# Shaping a nanobody against a bacterial four helix bundle protein

Our target is a four helix bundle protein from bacteria: MFDFENLEVYKKAKAFNAAVNRSVLRIETLDGVTKNQLRRASLSIVLNIAEGTSRFSKPDRRNFCVIARGSVFECVAVFDILKDNGQLSPEEFTTLYATAEEMSKMLFAMIRNLEN

Our starting binder is a nanobody of 119 residues: QGQLVESGGGLVQPGGSLRLSCADAGSDEDLLFQAWYRQAPGKERELVARIAYNSMTFYADFVKGRFTISRDNAKSTLYLQMNSLKPEDTAMYYCARTELPDSGYETYWGQGTRVTVSA

Here is the predicted structure of the unmutated complex.
């Protein structure tokens, strides 16, 4: 069992990635460029959280958390565009947004704890 | 994994510079990460620098501003500019590419290029 498997933010990132794969990436009108951007962004959250747990250096761990949080923002921006285009329902957007906001707050707390 | 070919390694004195190149013919649309790793004899392979699909970069703390990762999409080439080299930087350097193809997440590795920093 790897150290990151027990992190609450890691568990949420995995669930978020699964939700994205099951619903958003199956949207029939989703163009290939947007689909690839979202696939990469949602997985990047998971992988950067996991990578950060393997680092001994606090600056390294913090940097991976910053990158992961940037990928959360990228996902939300895509969801917002899809909602505006009518490709993602307001209900689906609200659910995904709530999870993304929770991850962002958890990552921000981690980043602050790794300053200094 | 014939798609990743590193070059630019060699023998250099402390304080010197080298520029590593990695020919990488992979598609941009599936790209997640491109990275340089290194492995000294008897040590584990360790991440040196990484550039993501969205151009965010990571540098290991030991780099201390001495190395720069970059890519040239027109030439399908990844670079590592290494300045102020130290004997501790002596290692085999590997290019890596992480993709999201339809069948799932995969990482591909090059054969490596040797860097030796010695007086």
């Amino acid at each position: 069992m790897f150290d990151f498997e027990n992190l609450e933010v890691y568990k949420k990132a995995k669930a978020f990635n699964a939700a994205v794969n099951r619903s958003v990436l199956r949207i029939e009108t989703l163009d290939g460029v947007t689909k690839n951007q979202l696939r990469r962004a949602s997985l990047s959250i998971v992988l950067n959280i996991a990578e950060g747990t393997s680092r001994f250096s606090k600056p390294d761990r913090r940097n991976f958390c910053v990158i992961a949080r940037g990928s959360v923002f990228e996902c939300v921006a895509v969801f917002d565009i899809l909602k505006d285009n009518g490709q993602l329902s307001p209900e689906e957007f609200t659910t995904l947004y709530a999870t993304a906001e929770e991850m962002s707050k958890m990552l921000f707390a981690m980043i602050r704890n790794l300053e200094n | 994994q014939g798609q990743l070919v590193e070059s630019g390694g060699g023998l250099v004195q402390p304080g010197g510079s080298l520029r590593l190149s990695c020919a990488d013919a992979g598609s941009d649309e599936d790209l997640l990460f491109q990275a340089w790793y290194r492995q000294a004899p008897g040590k584990e392979r360790e991440l040196v620098a990484r550039i993501a699909y969205n151009s965010m970069t990571f540098y290991a703390d030991f780099v201390k501003g001495r190395f720069t990762i970059s890519r040239d999409n027109a030439k399908s080439t990844l670079y590592l500019q290494m300045n102020s080299l130290k004997p501790e930087d002596t290692a085999m350097y590997y290019c890596a590419r992480t993709e999201l193809p339809d069948s799932g997440y995969e990482t591909y590795w090059g054969q490596g290029t040797r860097v030796t920093v010695s007086a």

Let's look at the site, which is mostly helical. The target offers hydrophobic surface at Leu43, Leu47, Phe64 and Ile67, positive charges at Arg39 and Arg40, and polar partners at Asn48 and Glu74. The nanobody meets it with all three binding loops, CDR1, CDR2 and CDR3. We number each chain sequentially, without an antibody scheme.

Every structure here is predicted, and every binding outcome is computed from those structures rather than measured. Each step modifies the best design so far, the current lead.

## Step 1: Y53E and N54R

With Y53E and N54R on the binder, predicted binding is far down on the starting design. In CDR2, Tyr53 lies against target Arg40, Ala41 and Glu74, and both it and Asn54 hydrogen-bond to Glu74. The variant has no reliable pose. Losing the ring and those bonds is a plausible cause, but we cannot separate the two substitutions.

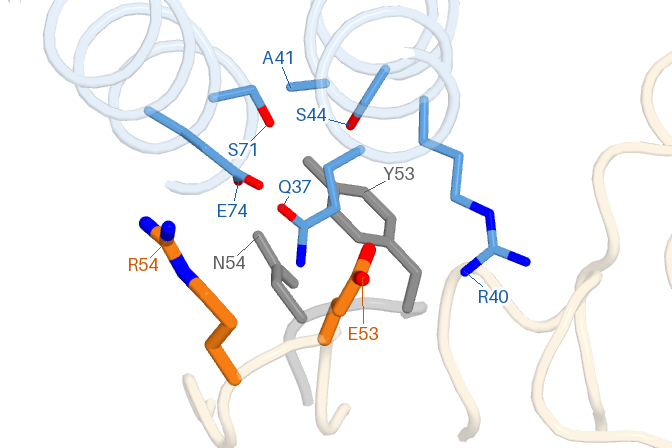
Y53E and N54R near target Arg40, Ala41 and Glu74, with old side chains gray, new ones orange and target residues blue. Here and below, any dashes link polar atoms that lie close in one sampled model; the description keeps to bonds found in a majority of the models.

## Step 2: T57L and Y105W

The T57L and Y105W substitutions enhance predicted affinity for the target. Binder position 57, in CDR2, only grazes target Ile67 before and after. In CDR3, Trp105 covers target Leu43 and Leu47, as tyrosine did. Elsewhere, binder Asp61 no longer sits close to the like-charged target Asp60. Added hydrophobic surface or reduced repulsion may help, though neither substitution can claim the gain alone. We carry both forward.

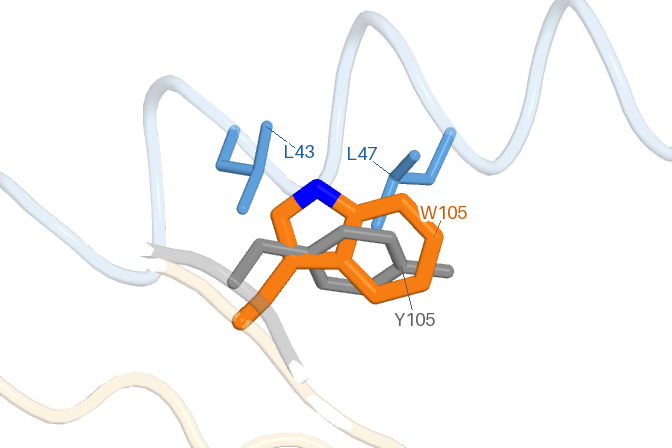
Y105W beside target Leu43 and Leu47.

## Step 3: Y53V and D102N

Here is the prediction for Y53V with D102N: binding is sharply down. Valine lacks the ring and hydroxyl that binder Tyr53 presents to the target, and neutral asparagine cannot keep the salt bridge from CDR3's Asp102 to target Arg39. Either loss could matter, and the variant cannot be placed with confidence.

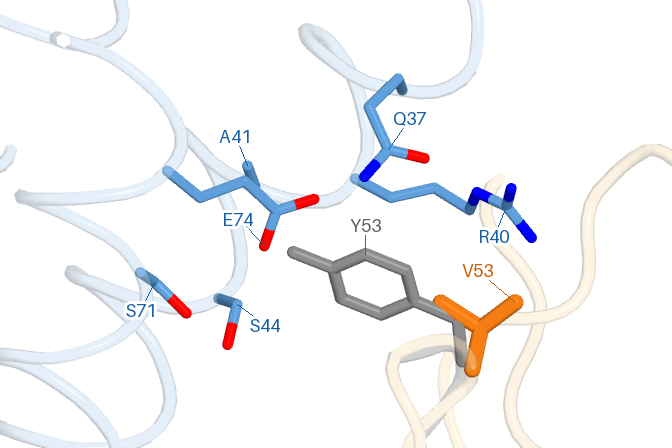
Y53V overlaid on the earlier design's pose, near target Arg40, Ala41 and Glu74.

## Step 4: D30N

The binder with D30N is expected to bind about as avidly as the current lead. Asp30, in CDR1, has no consistent target contact, and asparagine merely brushes target Arg39. The charge seems to matter little here, and we keep aspartate.

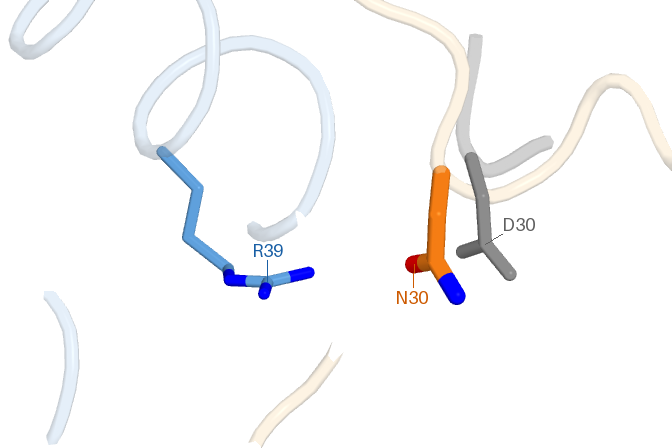
D30N beside target Arg39.

## Step 5: M56R

Against the target, the M56R form is predicted to perform on a par with the current lead. Both CDR2 side chains rest on target Ile67, and arginine adds a hydrogen bond to its backbone. However, binder Asp61 again approaches target Asp60, which may offset that bond. Methionine stays.

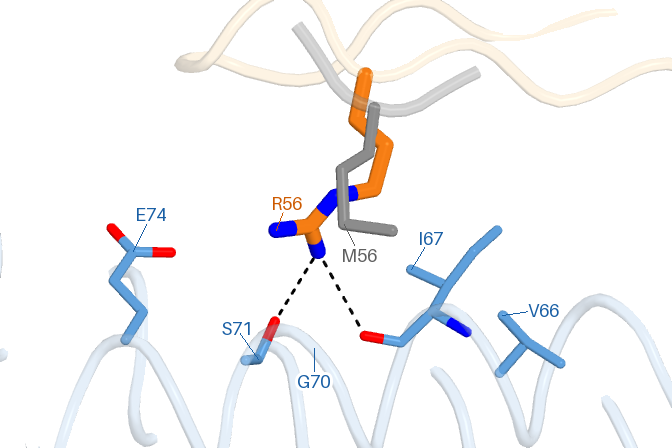
M56R near target Ile67, Ser71 and Glu74.

## Step 6: D28I and L32F

Put D28I and L32F on the binder, and computed binding falls far below the current lead. Both CDR1 positions engage target Arg40, Asp28 through a backbone hydrogen bond and Leu32 through packing. The variant yields no trustworthy pose, so we can only infer that the bulkier pair disturbs the fit around that arginine.

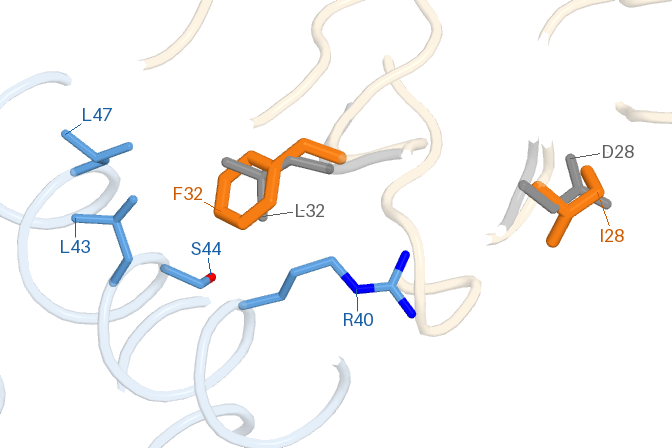
L32F and D28I near target Arg40, Leu43 and Leu47.

## Step 7: P101S and W105Y

Together, P101S and W105Y enhance modelled affinity. Binder position 105 returns to tyrosine and still covers target Leu43 and Leu47. Binder Pro101 had a backbone hydrogen bond to target Arg39, which serine hardly reaches. Its neighbour Leu100 also loses a backbone bond to Arg39, along with its contact with target Leu43. These losses don't explain the gain, although replacing proline may let CDR3 relax. Both substitutions enter the current lead.

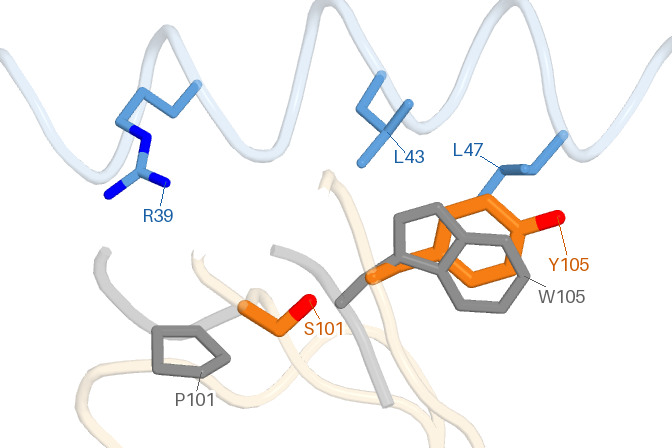
W105Y and P101S near target Arg39, Leu43 and Leu47.

## Step 8: Y53E and F58D

The computed call for Y53E with F58D is that binding drops steeply. Two CDR2 rings become acids, and no dependable pose emerges. Tyr53 had bridged target Arg40, Ala41 and Glu74, while Phe58 lay across target Asp60, Asn63, Phe64 and Ile67. Besides giving up packing, the new carboxylates could be repelled by Glu74 and Asp60.

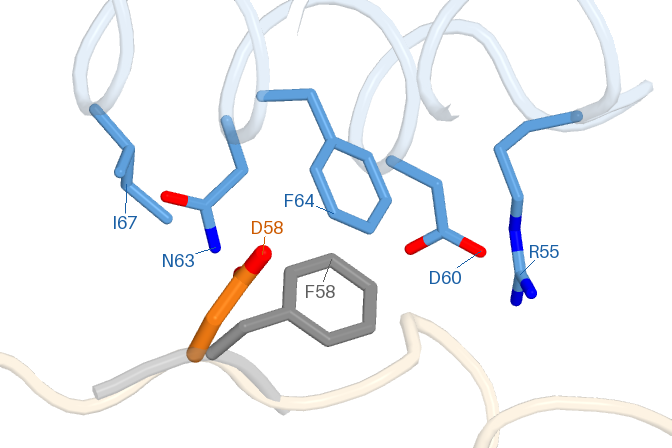
F58D overlaid on the earlier design's pose, near target Asp60, Asn63, Phe64 and Ile67.

## Step 9: L32H and L100I

With L32H and L100I, we expect the binder to bind far less avidly than the current lead. Both leucines lean on target Arg40, and Leu100 also meets Arg39. An arginine's hydrocarbon stem is a good partner for leucine, and polar histidine or differently branched isoleucine may suit it less well. The new pose is too uncertain to tell us which.

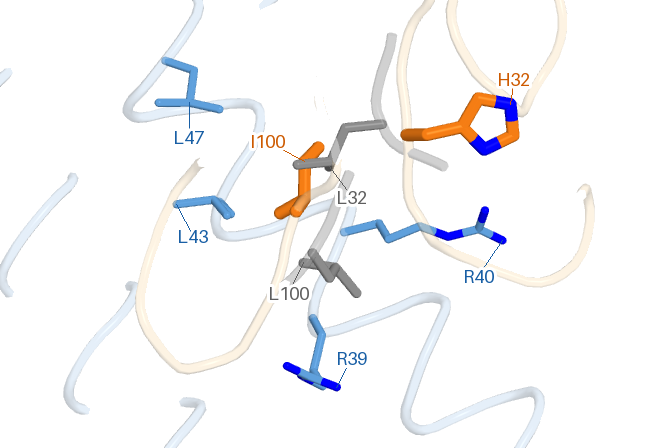
L100I and L32H overlaid on the earlier design's pose, near target Arg39 and Arg40.

## Step 10: D28I and L32G

The form carrying D28I and L32G performs far worse in prediction than the current lead, with no clear pose. Glycine removes the binder side chain resting on target Arg40, and isoleucine replaces an acid near that positive charge. Since D28I accompanies both a larger and a smaller residue at 32, it could account for either result.

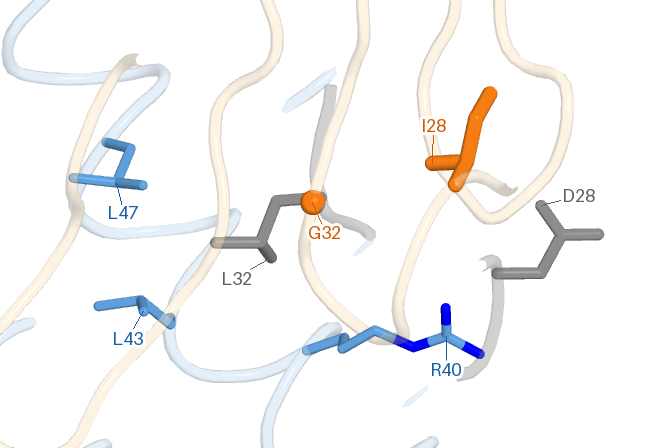
L32G and D28I overlaid on the earlier design's pose, near target Arg40, Leu43 and Leu47.

## Step 11: M56A

With M56A on the binder, predicted binding is up on the current lead. Alanine still touches target Ile67. Binder Phe58 leaves that residue, and over in CDR1, Asp30 gains a hydrogen bond to target Asn36. This substitution comes alone, so it earns the credit. Perhaps a shorter side chain lets the nanobody settle better. We carry Ala56 forward.

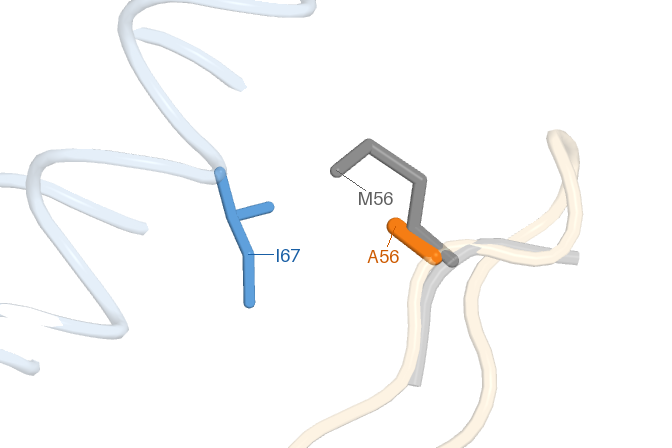
M56A beside target Ile67.

## Step 12: A56V

The A56V substitution is roughly neutral for predicted affinity. Valine keeps the contact with target Ile67, and binder Phe58 regains its own, so losing that contact probably did not drive the previous gain. Compact residues seem to suit position 56 better than long methionine or arginine. We keep alanine.

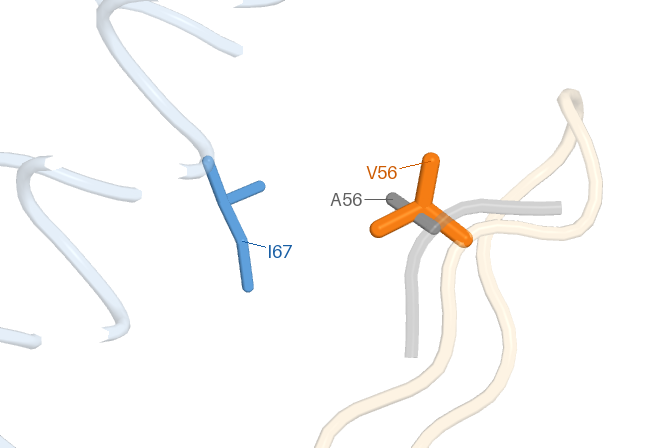
A56V beside target Ile67.

## Step 13: E29D and Y53I

For E29D with Y53I, the call is that modelled binding is far down. Glu29, in CDR1, makes backbone hydrogen bonds to target Asn36 and Arg40, which aspartate could in principle retain. Isoleucine cannot reproduce binder Tyr53's hydrogen bond to target Glu74. That makes Y53I the likelier cause, but paired substitutions and an unresolved pose leave it unproven.

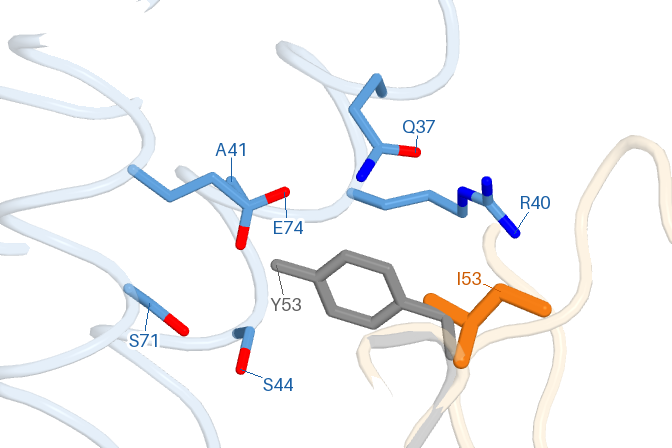
Y53I overlaid on the earlier design's pose, near target Arg40, Ala41 and Glu74.

## Step 14: L100W

The binder with L100W is predicted to bind much less avidly than the current lead. In CDR3, leucine nestles against target Arg39 and Arg40, whereas tryptophan keeps only Arg39. Binder Asp30 also loses target Asn36, and binder Tyr105 loses target Leu43. The large ring apparently unsettles contacts well beyond its own.

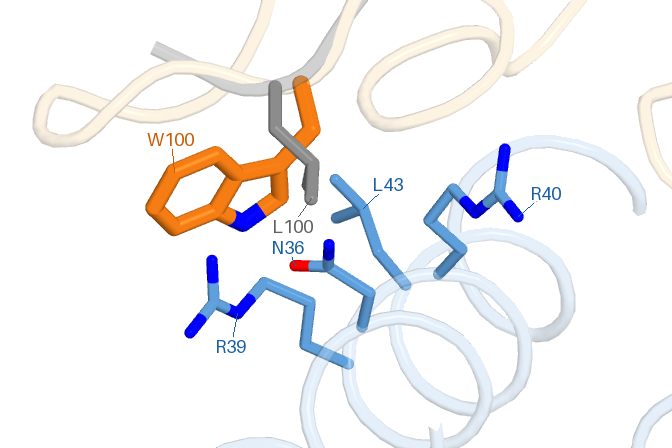
L100W near target Asn36, Arg39, Arg40 and Leu43.

## Step 15: R50W

Against the target, the R50W form is computed to perform far worse than the current lead. Arg50, in CDR2, hydrogen-bonds to target Asn48. Tryptophan trades that bond for packing against target Glu51 and Phe64. This partly polar patch seems to prefer a long, positive hydrogen-bond donor.

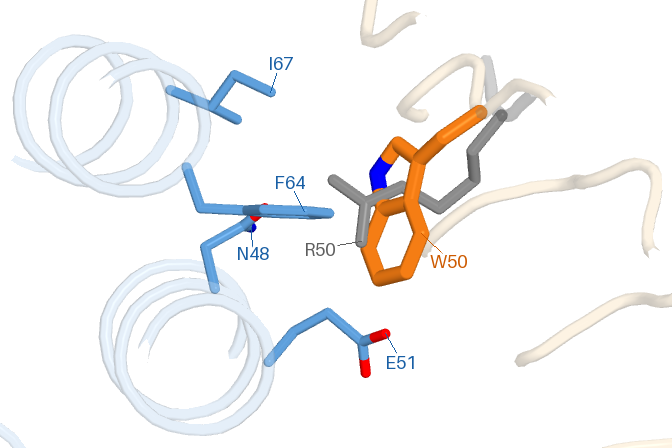
R50W near target Asn48, Glu51 and Phe64.

## Step 16: F33L

With F33L on the binder, predicted binding is far below the current lead. Phe33, in CDR1, sits against target Leu47, while leucine makes no lasting target contact. Binder Arg50 picks up target Phe64, which does not compensate. Hydrophobicity alone appears insufficient without the ring's reach.

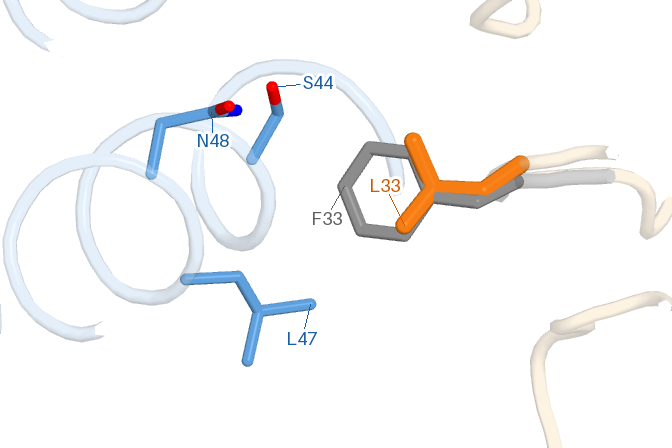
F33L near target Ser44, Leu47 and Asn48.

## What this target wants

The best design comes from step 11 and differs from the start by M56A, T57L and P101S: QGQLVESGGGLVQPGGSLRLSCADAGSDEDLLFQAWYRQAPGKERELVARIAYNSALFYADFVKGRFTISRDNAKSTLYLQMNSLKPEDTAMYYCARTELSDSGYETYWGQGTRVTVSA

Its predicted binding is far better than the starting design's, and its interface is modelled with moderate confidence.

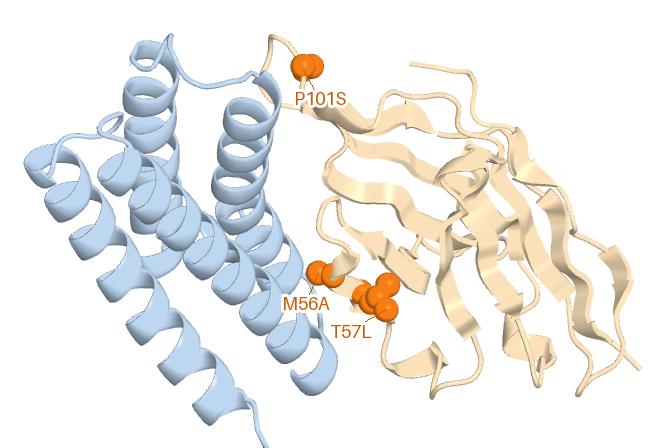
The whole final complex, with the target pale blue, the binder pale orange and side chains that differ from the start as orange spheres.

The predictions most clearly favor three binder residues, each tested alone: aromatic Phe33 reaching target Leu47, Arg50 hydrogen-bonding to target Asn48, and medium-sized Leu100 against target Arg39 and Arg40. They also favor a compact side chain at binder position 56, facing target Ile67.

Paired substitutions give less direct support for keeping the binder's Tyr53 and Asn54 at target Glu74, its Phe58 over target Phe64, and its Asp28 and Leu32 around target Arg40. Binder Leu57 and Ser101 each arrive in a favorable pair, and either tyrosine or tryptophan at 105 covers the target's two leucines.

Finally, the predictions argue against tryptophan at binder positions 50 and 100, against giving up the rings at 33 and probably 53, and, more tentatively, against placing acids beside target Asp60 or Glu74.